A protein surface that mixes exposed hydrophobic side chains with charged and polar ones poses a double problem: a binder must cover the greasy patches without burying polar groups that have no partner. The site considered here, on a glyoxalase/fosfomycin resistance/dioxygenase domain-containing protein from Sutcliffiella cohnii, is such a surface, and the binder is an 87-residue, three-helix miniprotein. All structures and effects on binding described here come from computed models of the complex, not from measurement.

Target sequence: MDNVKNASPIQSKVGAIFIPVRDVKKAKTWYCKMLGIPETDKEELGHLFVLPLEGVDVILDEMPMWSNKETLSVYKAPAFMFKTENINTSYEYMKKMGADLVTEVQNSQWFVCKDLDGNHIMICQ

Starting binder: GLEGMSREELLEEIMELLEEIIELYEELRRQVRRGSAMHNIVMHDIGYLREMYNARKEIESYTIRQRRRMIRPLRRHRRVMRRAVAQ

Here is the predicted structure of the unmutated complex.
């Protein structure tokens, strides 16, 4: 009783998201501060840090700097979002943290900031 | 040092380093559990390094200074990968 023809062998899940960074240690500090989590995990293979999140692994990755250390291709628009229970409190938290706030809170639902390397990061209620 | 290497020698060093590191990653892949975070990392890194290797023409456009900049982190990473595979 299988009515699916040409079923995809691709799983309906995202394995990991990689965020290009210039310095994985500095980026780890920034993201851990943004998320309010401890910095006790080691970098993997000397250039990666896996953020200890629920769900999809979000991985800070220094390797893109190896082909051209003077430029880094970063997310110029958010490709994913972090969630929050209170968007206005989150906006004020990021402002106090000194983050580069790209937008004001939009539709009482979301805003965009930049991380240390210029990646556009969306935070959404 | 790198100061004594010609532009052509620097290119060949980059390509050899990439190939060696990819081989170390393939060996590490055989050691790690499929579906783990480490497996995802290894597969991503292999893909990225293979794209760099396949972009030889782009690297051919790099200056001597840019090629030297690329070699240093690759040599460091080769050491990291040798240790990771040995564990």
């Amino acid at each position: 009783m299988d009515n699916v023809k040409n079923a995809s062998p691709i799983q309906s899940k995202v394995g990991a998201i990689f965020i290009p960074v210039r310095d994985v240690k500095k980026a780890k500090t920034w993201y851990c501060k943004m998320l309010g989590i401890p910095e006790t995990d080691k970098e993997e293979l000397g250039h990666l840090f896996v953020l200890p999140l629920e769900g999809v692994d979000v991985i800070l990755d220094e390797m893109p700097m190896w082909s051209n250390k003077e430029t880094l291709s970063v997310y110029k628009a958010p490709a994913f979002m972090f969630k929050t229970e209170n968007i206005n409190t989150s906006y004020e938290y990021m402002k106090k943290m000194g983050a580069d706030l790209v937008t004001e809170v939009q539709n009482s639902q979301w805003f965009v900031c930049k991380d240390l390397d210029g990646n556009h990061i969306m935070i959404c209620q | 040092g790198l100061e004594g290497m010609s532009r052509e020698e620097l290119l060949e060093e980059i390509m050899e380093l990439l190939e060696e590191i990819i081989e170390l990653y393939e060996e590490l892949r055989r050691q790690v559990r499929r579906g783990s975070a480490m497996h995802n990392i290894v597969m991503h890194d292999i893909g990225y390094l293979r794209e760099m290797y396949n972009a030889r023409k782009e690297i051919e456009s790099y200056t001597i200074r840019q090629r030297r900049r690329m070699i240093r982190p690759l040599r460091r990473h080769r050491r990291v990968m040798r240790r990771a595979v040995a564990q």

Initially, the binder's second helix lies across the target's Phe18, His47, Leu48 and Met63, its third reaches target Trp66 and Glu70, and all three helices meet target Leu45. Each variant is compared with the parent, the best design up to that point.

The edit A84E replaces an alanine in the third helix that only grazes target Leu45. Predicted affinity is essentially unchanged. The glutamate packs against Leu45, but binder Leu28 loses its contact with that residue, so one contact seems merely to replace another. The parent is retained.

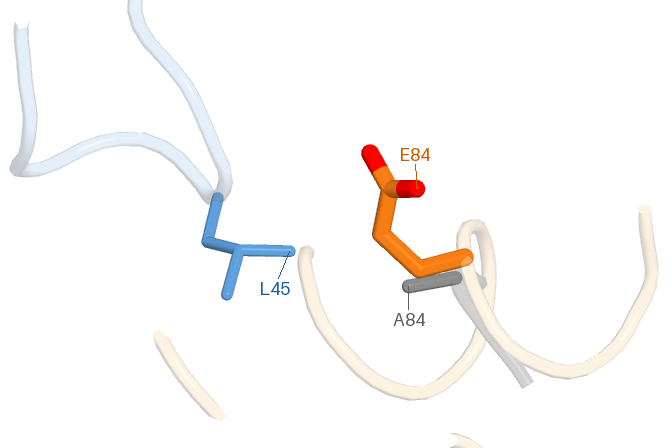
A84E beside target Leu45, with the old side chain in gray, the new one in orange and target residues in blue. In every panel, a dashed line is a polar contact in that particular model; the text goes by what most predictions agree on, which may be fewer bonds.

In the second helix, A37L enlarges an alanine that hardly reaches target Asp57. Predicted affinity is higher, and this variant becomes the parent. The leucine rests on target Val50 and Asp57, probably covering nonpolar surface that a methyl group leaves open.

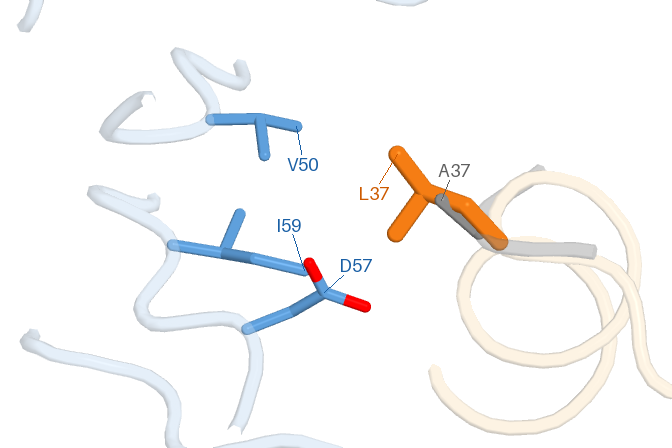
A37L with target Val50, Asp57 and Ile59.

Binder Asp45, in the same helix, hydrogen-bonds to target His47 and packs on Met63, while lying near the like charge of target Asp61. With D45V, predicted affinity is far lower, and the edit is discarded. No reliable binding pose emerges. The hydrogen bond plausibly outweighs any repulsion, although valine's poorer fit to a helix may also contribute.

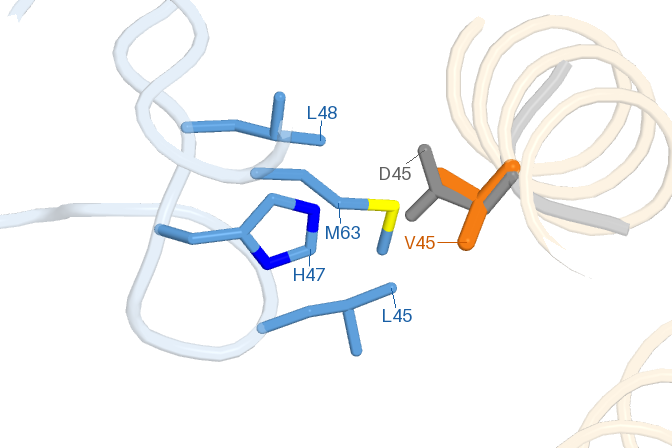
D45V laid onto the parent's pose, with target Leu45, His47, Leu48 and Met63.

One turn further on, L49N alters a leucine that lies against target Met63. The variant has much lower predicted affinity and is set aside. The complex cannot be modelled with confidence, which suggests that a small polar amide is a poor substitute for hydrocarbon against the methionine.

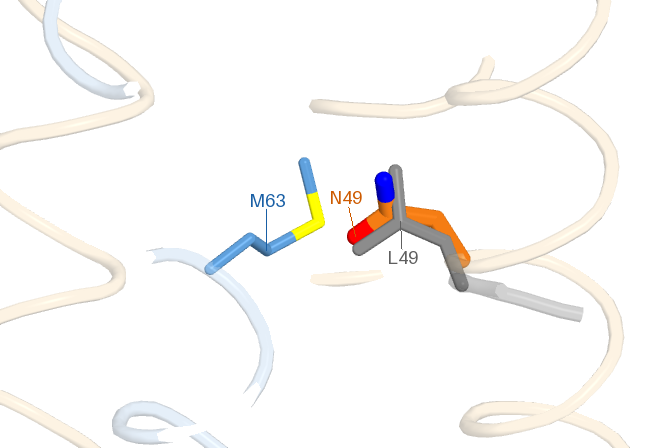
L49N with target Met63.

Y25N removes a first-helix aromatic ring that packs on target Leu45. Predicted affinity stays about level, and the parent stands. The asparagine makes no persistent target contact, binder Met38 settles onto Leu45, and binder Ile41 loses target Ile59. The ring appears dispensable, perhaps because several other side chains surround Leu45.

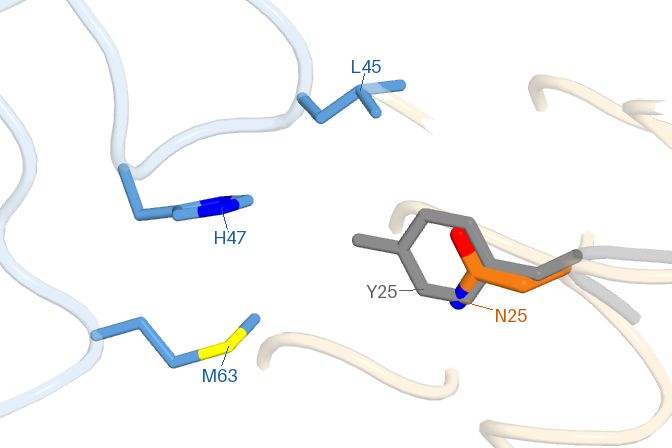
Y25N with target Leu45, His47 and Met63.

In the third helix, M70K puts a charge in place of a methionine resting on target Ser67. Predicted affinity is lower, so methionine stays. The lysine only skims the target from Pro64 to Asn68. Binder Asp45 and Leu49 trade target Met63 for Trp66, binder Tyr48 loses target Pro64, and binder His77 gains target Met65. Methionine may help hold this stretch of the target in register with the binder.

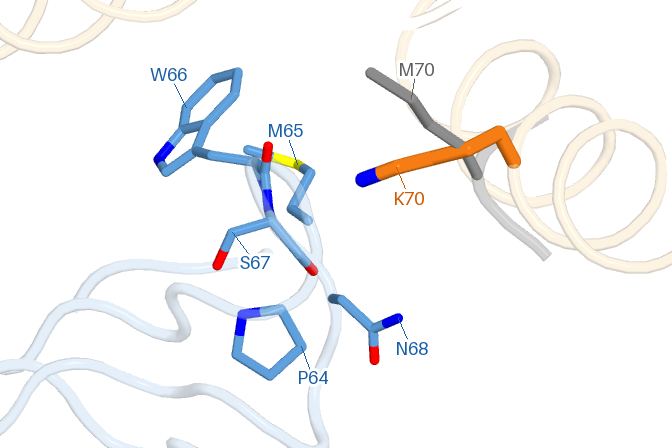
M70K with target residues Pro64 to Asn68.

Binder Tyr62, in the loop between the second and third helices, hydrogen-bonds to the backbone of target Ser67. Y62N gives higher predicted affinity and is carried forward. The asparagine itself scarcely meets target Asn68, but binder Ile59 and Met70 now pack on that residue, and binder Gln66 hydrogen-bonds to target Glu70. Removing the bulky ring probably lets its neighbours approach the target loop, repaying the lost bond.

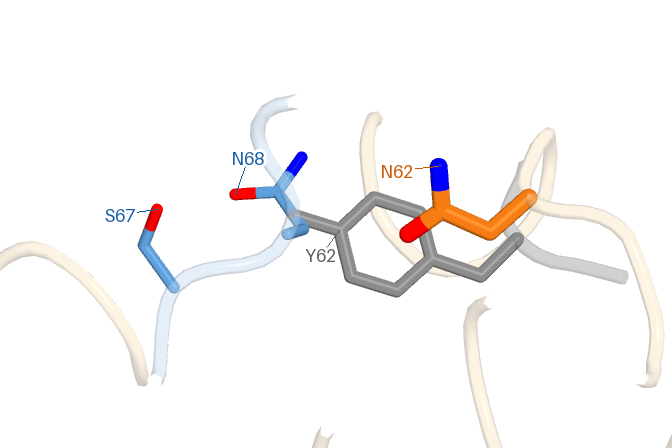
Y62N with target Ser67 and Asn68.

H44M exchanges a second-helix histidine, which packs on target Phe18, for a flexible hydrophobic chain. Predicted affinity is far lower, and the histidine is kept. The model finds no dependable pose, so the contact may require a flat ring or its polar nitrogens.

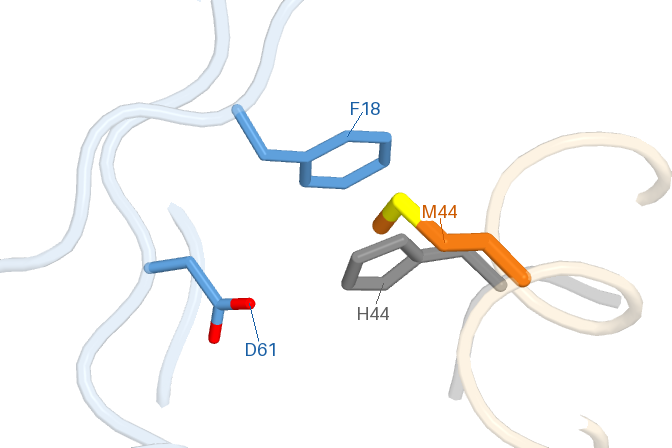
H44M laid onto the parent's pose, with target Phe18 and Asp61.

H44I offers target Phe18 a branched aliphatic side chain in place of the same histidine. This variant is also rejected, with much lower predicted affinity. Again the binder has no convincing placement, and hydrophobicity alone seems insufficient here.

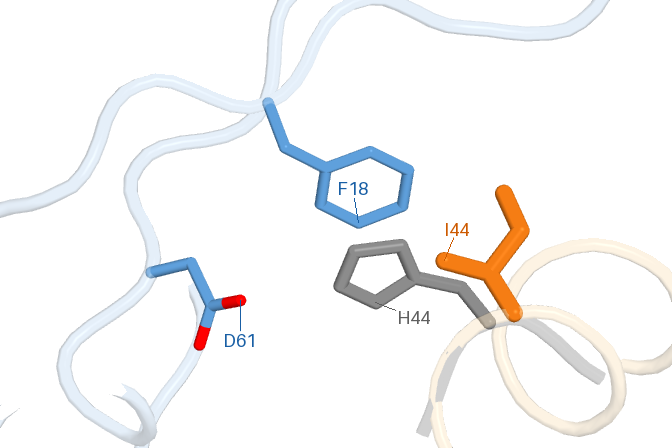
H44I laid onto the parent's pose, with target Phe18 and Asp61.

Binder Met70 now touches both Ser67 and Asn68 of the target, and M70H replaces it with a ring. The result is far lower predicted affinity, and the parent is unchanged. The histidine packs on Ser67 and hydrogen-bonds to the backbone of target Trp66, but it no longer packs on Asn68, and neither does binder Ile59. Together with the lysine variant, this suggests that a pliable, nonpolar side chain fits best.

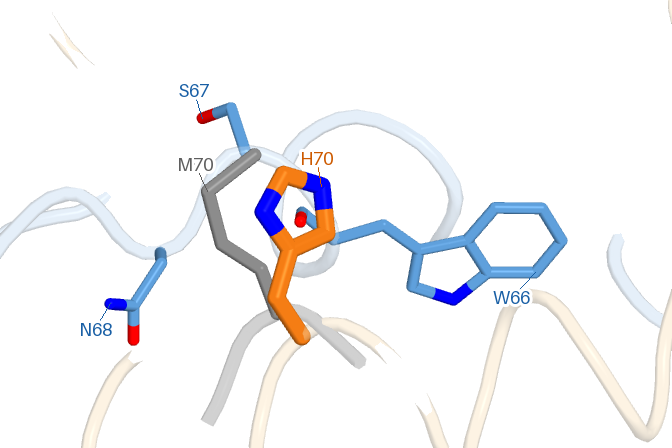
M70H with target Trp66, Ser67 and Asn68.

M38R changes a second-helix methionine that, in the current parent, only brushes target Glu44 and Leu45. There is no appreciable change in predicted affinity, and the edit is not adopted. The arginine does form a salt bridge with Glu44, but such a pair may gain little over keeping both charges in water.

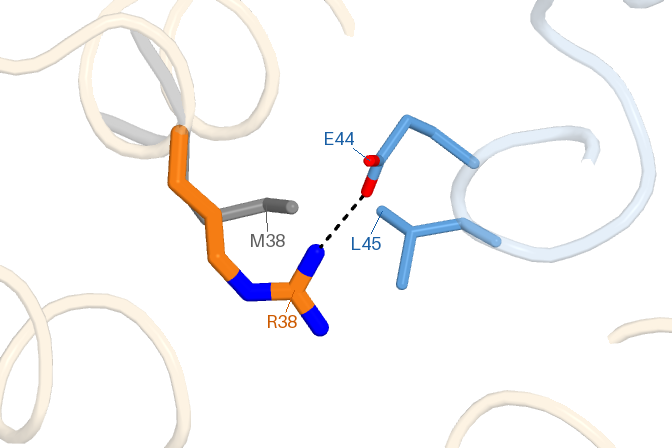
M38R with target Glu44 and Leu45.

Binder Ile41, a turn along the helix, packs against target Glu44, Leu48 and Ile59. For I41R, predicted affinity is much lower, and isoleucine remains. No trustworthy pose is obtained. Despite the nearby glutamate, a long charged side chain is probably hard to accommodate against two aliphatic residues.

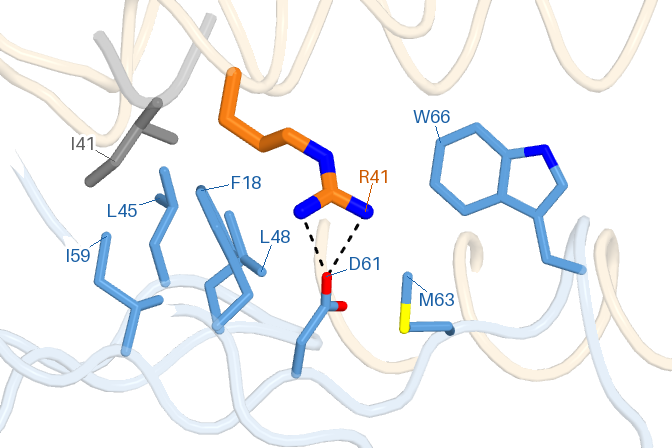
I41R with surrounding target residues, including Phe18, Leu48, Ile59 and Asp61.

P73K replaces a third-helix proline that sits on target Trp66. Predicted affinity is lower, so the proline is retained. Lysine still packs on the tryptophan, but other contacts vanish: the salt bridge from binder Glu58 to target Lys69, the packing of binder Ile59 on target Asn68, and the hydrogen bond from binder Gln66 to target Glu70. Proline may shape the helix in a way that presents this region to the target loop.

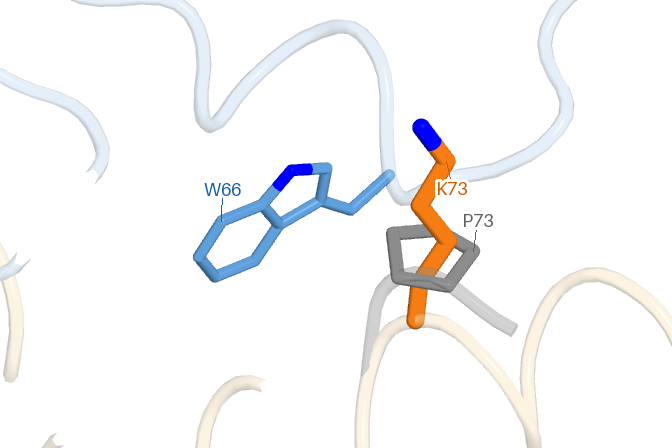
P73K with target Trp66.

M52Q makes a second-helix side chain more polar at similar length, where methionine packs on target Trp66 and Ser67. The variant is dropped, its predicted affinity being far lower. It yields no well-defined complex, presumably because an amide pays a desolvation cost beside the indole that a thioether avoids.

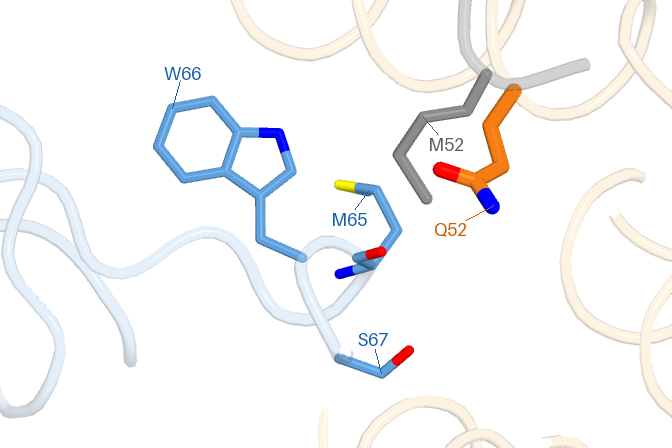
M52Q with target Met65, Trp66 and Ser67.

Y48Q also introduces glutamine into the second helix, replacing a tyrosine that lies on target Met63 and Pro64. Predicted affinity is higher, making this variant the new parent. The glutamine keeps the Met63 contact and hydrogen-bonds to target Asp61, while binder Met52 gains packing on Met63. The likely advantage is that this amide has a polar partner, and its smaller size may leave room for the methionine.

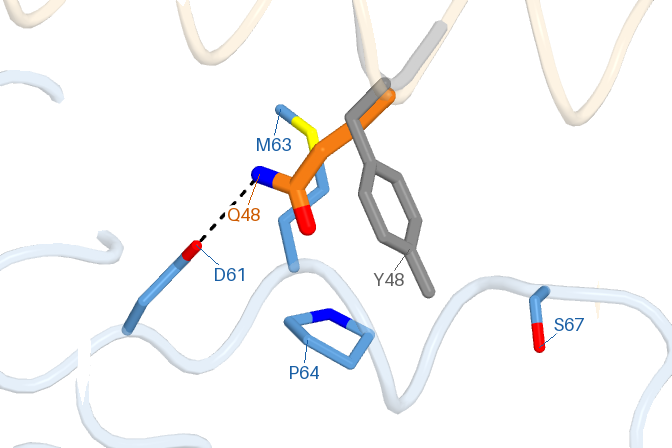
Y48Q with target Asp61, Met63, Pro64 and Ser67.

N40D adds a negative charge, with little change of shape, at a second-helix asparagine that makes only a glancing contact with target Gly15. Predicted affinity is much lower, and the asparagine stays. No credible pose is found. So slight a contact does not explain the loss, though the acidic character of the site could be responsible.

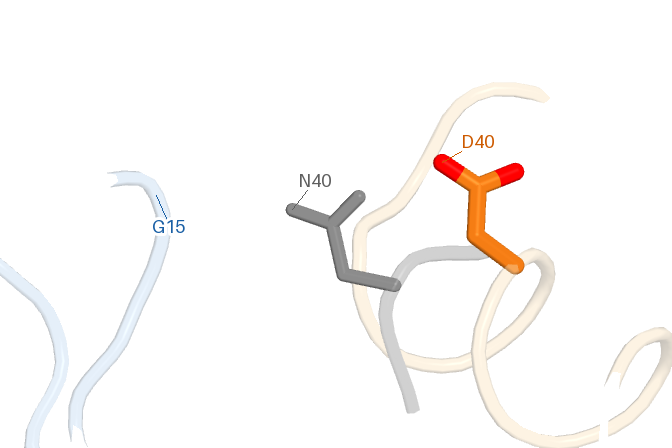
N40D with target Gly15.

E58D shortens a second-helix glutamate that, in this parent, lies just within reach of target Asn68. Predicted affinity holds steady, and the parent is kept. The aspartate touches Asn68 just as lightly, consistent with a peripheral position where length matters little.

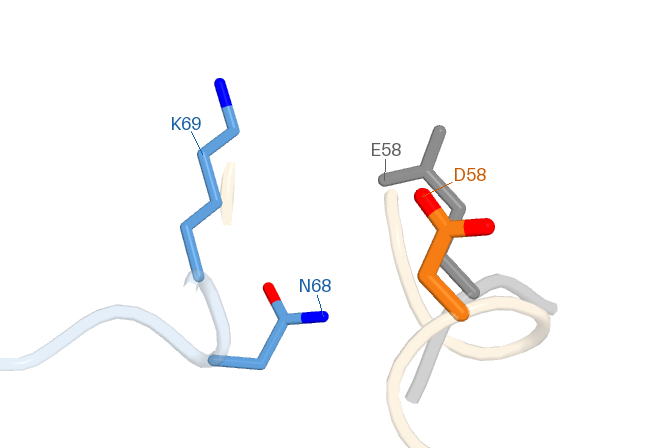
E58D with target Asn68 and Lys69.

H44Q replaces the binder histidine on target Phe18 with a side chain that can make similar hydrogen bonds. Predicted affinity is far lower, and the edit is rejected. As with methionine and isoleucine, no reliable pose results. Neither polarity nor hydrophobicity alone replaces histidine, which points to the imidazole ring as the likely requirement.

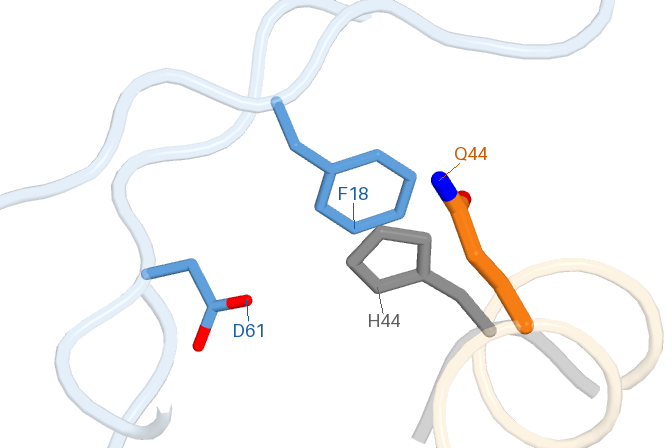
H44Q laid onto the parent's pose, with target Phe18 and Asp61.

The best design overall combines A37L, Y62N and Y48Q. Its interface is modelled with confidence, and its predicted affinity is far higher than that of the starting binder.

Final binder: GLEGMSREELLEEIMELLEEIIELYEELRRQVRRGSLMHNIVMHDIGQLREMYNARKEIESNTIRQRRRMIRPLRRHRRVMRRAVAQ

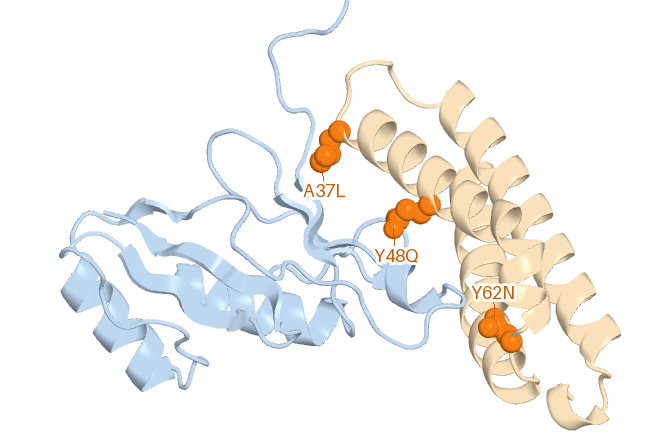
The final complex, with the target in pale blue, the binder in pale orange and the side chains that differ from the start as orange spheres.

The predictions favor an interface carried mainly by the binder's second helix. It needs nonpolar side chains at Leu37, against target Val50; at Ile41, against target Leu48 and Ile59; and at Leu49 and Met52, over target Met63 and, for the methionine, Trp66. Between these, the models prefer specific partners: binder His44 on target Phe18, binder Asp45 bonded to target His47, and binder Gln48 bonded to target Asp61. Along the target stretch from Trp66 to Glu70, they favor binder Met70 and Pro73, with the smaller asparagine in place of tyrosine at position 62.

The changes predicted to weaken binding, and so to be avoided, are polar or charged replacements at binder positions 41, 49, 52, 70 and 73, loss of the His44 ring or the Asp45 hydrogen bond, and an acid at position 40. Binder positions 25, 38, 58 and 84 tolerate the edits tried but gain nothing from them. A new salt bridge or hydrogen bond does not by itself raise predicted affinity; the favored edits fill open space or improve the packing of their neighbours as well.